User: The target is a DNA-binding Xre family transcriptional regulator from an unclassified Paenibacillus: MLVWMLRQVMASRGIWSGAALARLLKEKAGYSLSAPSISALLSGQPRQMKAETLDALCTALECTPNDLWVFTPDSHIAEGGN
The starting antibody Fv is: VH: QVQLQESGPGLVKPSETLSLTCTVSGGSVSNSKYLWGWIRQPPGKGLEWIGSISSEGWGLYNPSLKSRVTISVDTSKNQFSLKMNSMTAADTAVYYCARLQLYPIPFARLGFDLYFDYWGQGTLVTVSS VL: QSALTQPPSVSGAPGQRVAISCTGSSANIAAGNAVHWYQQLPRTAPKLLIYGSNKRPSGVPDRFSGSQSGTSASLVITGLQPEDEADYFCQSLLRFLLLLVFGTGTKVTVL
Where does it sit?

Advisor: Numbering sequentially along each chain, heavy Leu35, Ser54, Trp58 and Leu114 surround target Trp16. Heavy Arg109 pairs with target Asp67, and light CDR3 lies against target Val3, Met5, Arg7 and Gln8. All structures and outcomes here are computed predictions, not measurements.

User: Does heavy Leu60Trp/Leu110Val/Phe112Asn with light Arg95Ser bind more tightly or more loosely?

Advisor: Far more loosely, by prediction. The mutant cannot be placed reliably. Heavy Leu110 originally rests on target Asp67, and heavy Phe112 on target Ala11 and Ser12. Losing that hydrophobic cover may hurt, but the changes cannot be separated.

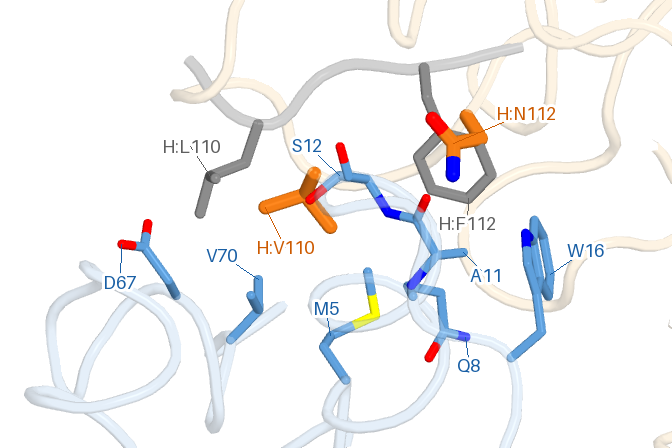
Heavy Leu110Val/Phe112Asn overlaid on the earlier pose near target Ala11, Ser12 and Asp67, with old side chains gray, new ones orange and target residues blue. These views use one predicted model apiece and draw its polar contacts as dashes; the description keeps to bonds found in a majority of the models.

User: Should light Leu97Ile go into affinity maturation?

Advisor: Optional; predicted binding is about the same. Leucine only grazes target Gln8 and isoleucine makes no lasting contact, so the starting design stays.

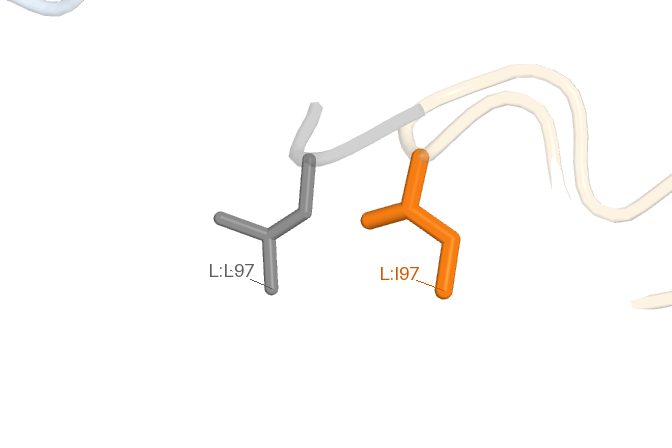
Light Leu97Ile, with no target residue close enough to draw.

User: How would binding shift with heavy Ser54Asp?

Advisor: It is predicted to strengthen, making this the current lead. Serine hydrogen-bonds to the backbone of target Trp16. Aspartate still packs on that residue but forms a salt bridge with target Arg7, a plausible source of the gain. The pose also moves, bringing heavy Leu60 onto target Trp16.

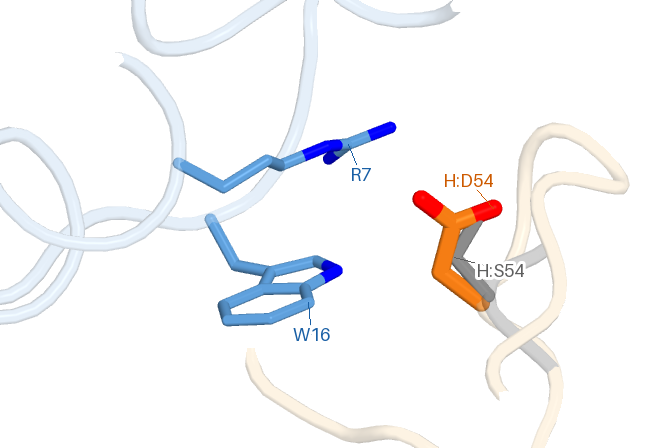
Heavy Ser54Asp beside target Arg7 and Trp16, with the old binder overlaid on the new pose.

User: Give a verdict on light Arg95Ala: tighter, looser or the same?

Advisor: Looser in the model, so arginine stays. Its backbone hydrogen-bonds to target Gln8, which alanine hardly reaches. Since the bond comes from the backbone, the long side chain may help position the loop.

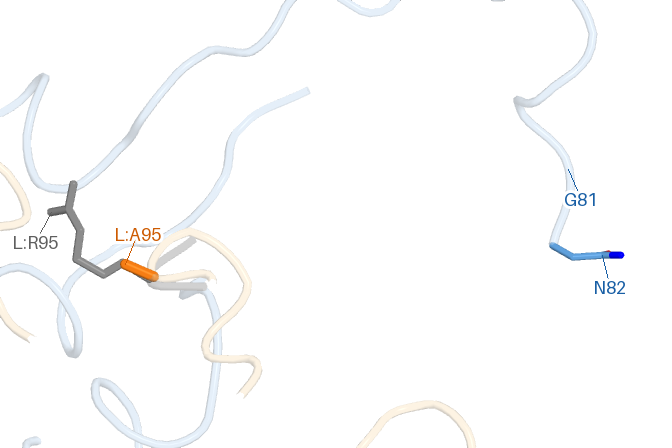
Light Arg95Ala near target Gly81 and Asn82.

User: Is heavy Trp58Gly tighter or looser than the current lead?

Advisor: Predicted tighter, and it takes over. Tryptophan packs on target Arg7 and Trp16 and hydrogen-bonds to the target Leu42 backbone, while glycine merely brushes target Trp16 and Ser17. Removing the ring seems to let the binder resettle. Heavy Asp54 loses its salt bridge, but heavy Glu56 gains one with target Arg23 and a hydrogen bond to Ser17, and the heavy Gly59 backbone bonds to target Arg7.

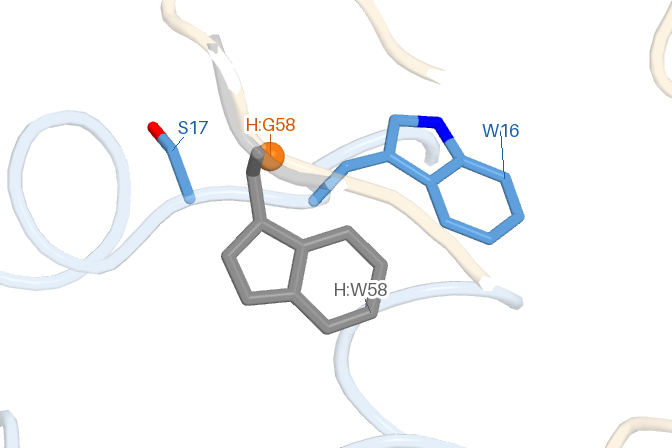
Heavy Trp58Gly near target Trp16 and Ser17, with the old binder overlaid on the new pose.

User: Is heavy Pro104Gln worth including?

Advisor: Optional; modelled binding hardly changes, and the current lead stands. Proline has no stable contact, whereas glutamine hydrogen-bonds to the target Ser12 backbone. A lost backbone bond between heavy Gly59 and target Trp16 may offset that.

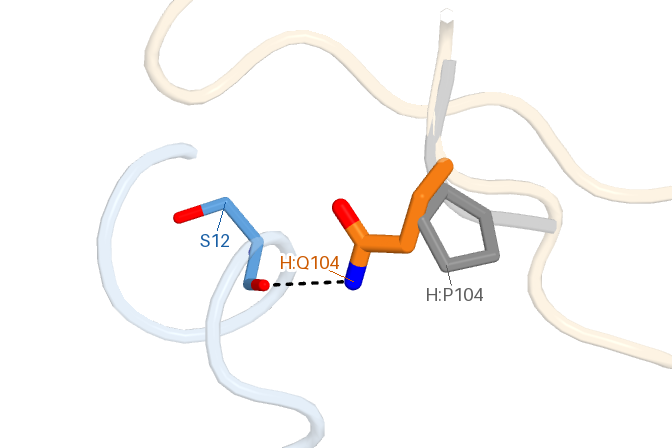
Heavy Pro104Gln beside target Ser12.

User: What would heavy Leu35Tyr/Asp54Gln/Arg109Asn with light Arg95Gly do?

Advisor: Binding is expected to weaken greatly, and no dependable pose emerges. Asparagine lacks the charge that pairs heavy Arg109 with target Asp67, and tyrosine might crowd target Trp16, where heavy Leu35 packs. No single change can be blamed.

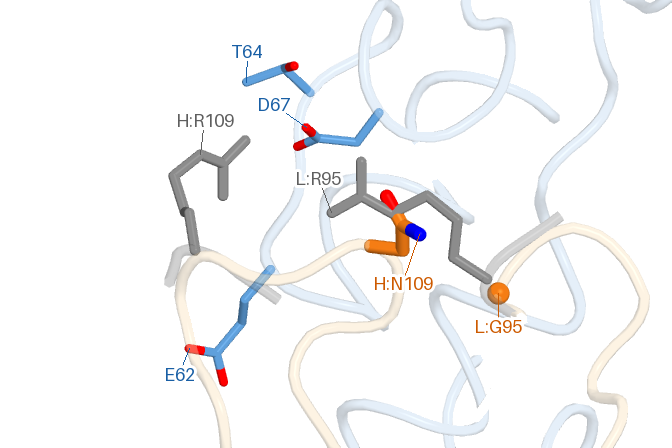
Heavy Arg109Asn and light Arg95Gly overlaid on the earlier pose near target Glu62, Thr64 and Asp67.

User: Your verdict on heavy Glu56Trp?

Advisor: Much looser, as computed. Glutamate bonds to target Ser17 and pairs with Arg23. Tryptophan instead lies against target Gly18, Ala19, Ala35 and Ile38, and the pose shifts, breaking the backbone bonds of heavy Gly59. Added hydrophobic contact apparently cannot replace this polar network.

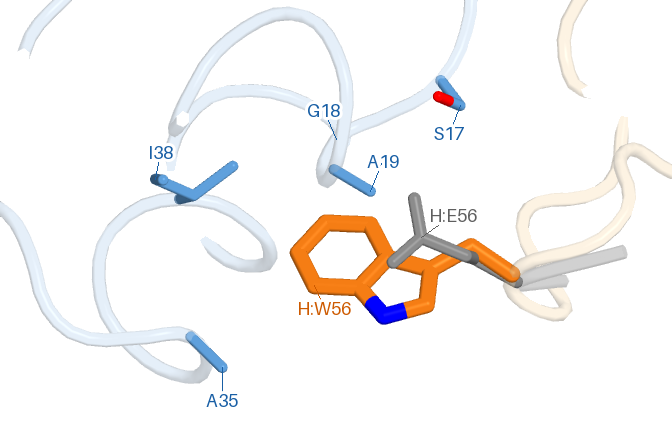
Heavy Glu56Trp among target Ser17, Ala19, Ala35 and Ile38, with the old binder overlaid on the new pose.

User: Does heavy Asn31Asp/Gly59Glu/Asp113Ser with light Ala31Pro tighten or loosen binding?

Advisor: It tightens predicted binding and becomes the current lead. Of these positions, only heavy 59 touches the target steadily, keeping its backbone bond to Arg7 but losing the one to Trp16. Heavy Asp54 now packs on target Trp16 and light Phe96 on target Ile77, while heavy Glu56 releases target Ser17. The contacts don't reveal which change helps.

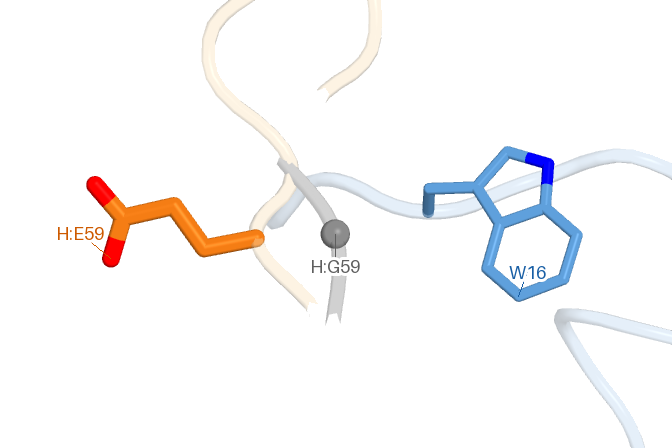
Heavy Gly59Glu near target Trp16.

User: Should heavy Asp54Gly/Gly58Phe/Gln101Thr/Leu114Ile go forward?

Advisor: No; it seems to undermine predicted binding badly. Heavy Gly54 loses contact with target Trp16, heavy Ile114 keeps it, and heavy 101 stays uninvolved. Heavy Phe58 presses on target Arg7, Met10 and Trp16, and the pose moves. Restored bulk there is a suspect, though not isolated.

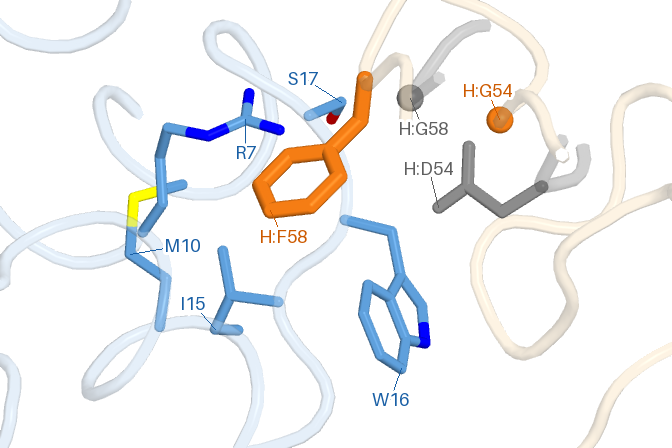
Heavy Gly58Phe/Asp54Gly near target Arg7, Met10 and Trp16.

User: How would binding respond to heavy Asp54Ile alone?

Advisor: It would likely weaken in the model, so aspartate stays. Both residues pack on target Trp16, and the contacts offer no clear explanation. An acid may simply suit the surroundings of target Arg7 better than a branched hydrophobe.

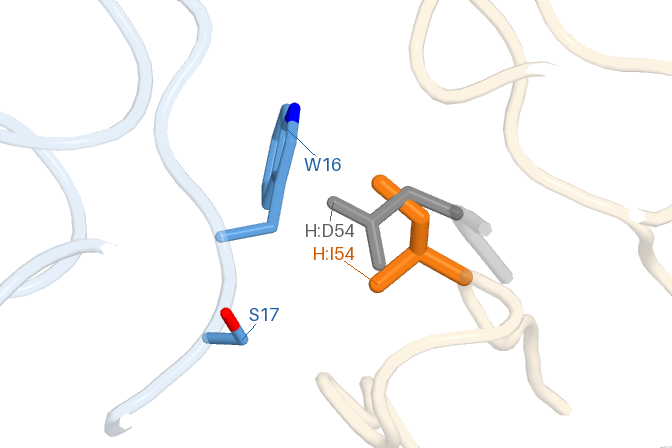
Heavy Asp54Ile beside target Trp16 and Ser17.

User: Tighter, looser or the same for heavy Leu35Gly/Arg109Tyr/Leu110Tyr with light Leu97Ile?

Advisor: Predicted far looser. Heavy Gly35 nearly loses target Trp16, and heavy Tyr109 trades the target Asp67 salt bridge for packing and a backbone bond to Ser12. Heavy Tyr110 moves from target Ser12 and Asp67 to Met5 and Gln8, and light Ile97 from target Gly81 and Asn82 to Gly80. The shifted pose also separates heavy Glu56 from target Arg23. Losing those charge pairs probably contributes.

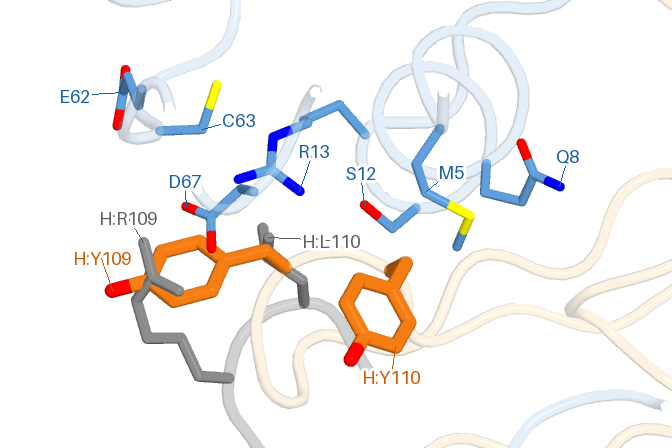
Heavy Leu110Tyr/Arg109Tyr near target Met5, Gln8, Ser12 and Asp67.

User: On the current lead, does heavy Pro104Gln bind more tightly or more loosely?

Advisor: Neither, by prediction, so proline stays. Glutamine again adds a hydrogen bond to the target Ser12 backbone, while light Phe96 slips off target Ile77. An extra hydrogen bond need not help, perhaps because it only replaces bonds to water.

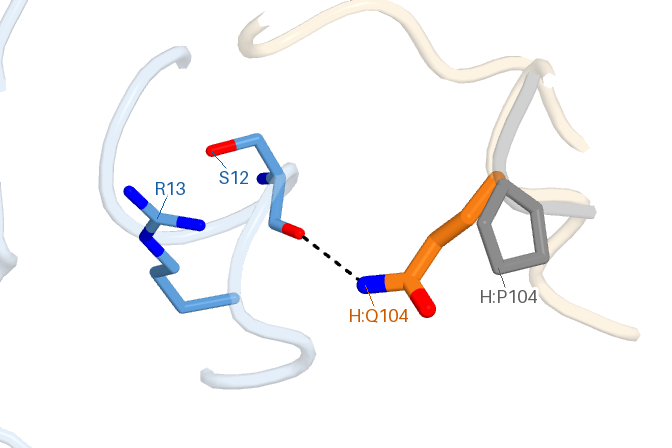
Heavy Pro104Gln near target Ser12 and Arg13.

User: Should heavy Ala108Ile go into maturation?

Advisor: Optional; computed binding seems unaffected, and alanine stays. Neither residue holds a contact with the target, so the larger side chain apparently has nothing to grip.

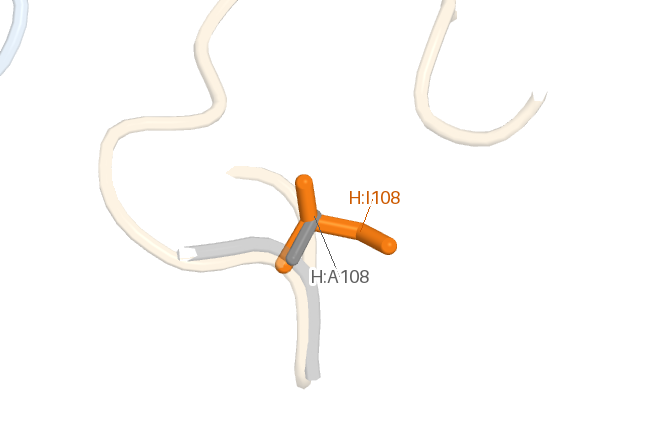
Heavy Ala108Ile, with no target residue within drawing range.

User: How would light Ala30Gly shift binding?

Advisor: Little shift is predicted, and the current lead stands. Neither residue engages the target. Light Phe96 again leaves target Ile77, suggesting that contact is dispensable.

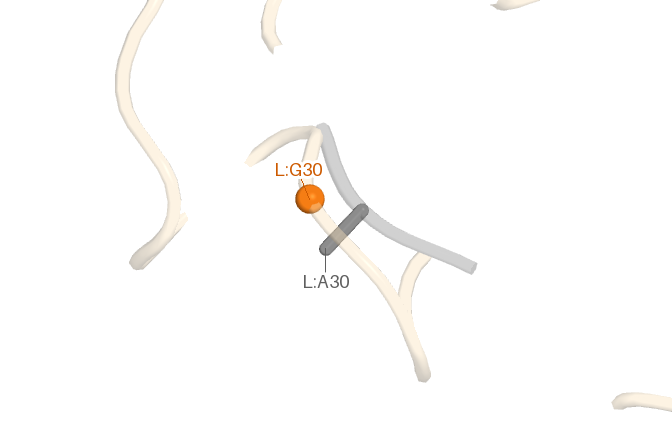
Light Ala30Gly, with no target residue near enough to show.

User: Which design is best overall?

Advisor: The one carrying heavy Asn31Asp/Ser54Asp/Trp58Gly/Gly59Glu/Asp113Ser and light Ala31Pro. It has a confidently modelled interface and is predicted to bind far better than the start: VH: QVQLQESGPGLVKPSETLSLTCTVSGGSVSDSKYLWGWIRQPPGKGLEWIGSIDSEGGELYNPSLKSRVTISVDTSKNQFSLKMNSMTAADTAVYYCARLQLYPIPFARLGFSLYFDYWGQGTLVTVSS VL: QSALTQPPSVSGAPGQRVAISCTGSSANIAPGNAVHWYQQLPRTAPKLLIYGSNKRPSGVPDRFSGSQSGTSASLVITGLQPEDEADYFCQSLLRFLLLLVFGTGTKVTVL

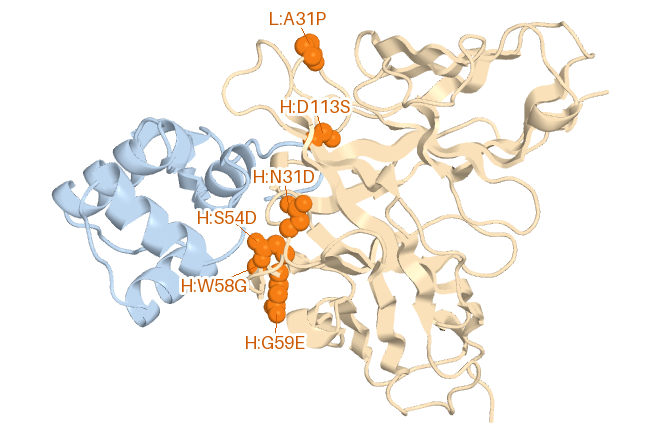
The final complex, with the target pale blue, the binder pale orange and changed side chains as orange spheres.

User: What does this target want from a binder?

Advisor: The predictions favor leucines at heavy 35, 60 and 114 around target Trp16, with aspartate at heavy 54 and glycine at heavy 58. Charge pairs flank that patch: heavy Glu56 with target Arg23, and heavy Arg109 with target Asp67. Hydrophobic heavy Leu110 and Phe112 cover target Ser12 and its surroundings, while light Phe96 and Leu98 cover target Val3, Met5, Arg7 and Gln8. The support for heavy 54, 56 and 58 is firmest, because single changes test them.

The predictions disfavor tryptophan at heavy 56 or 58, isoleucine at heavy 54 and alanine at light 95. Replacing several interface residues at once also fares poorly, even when new contacts form.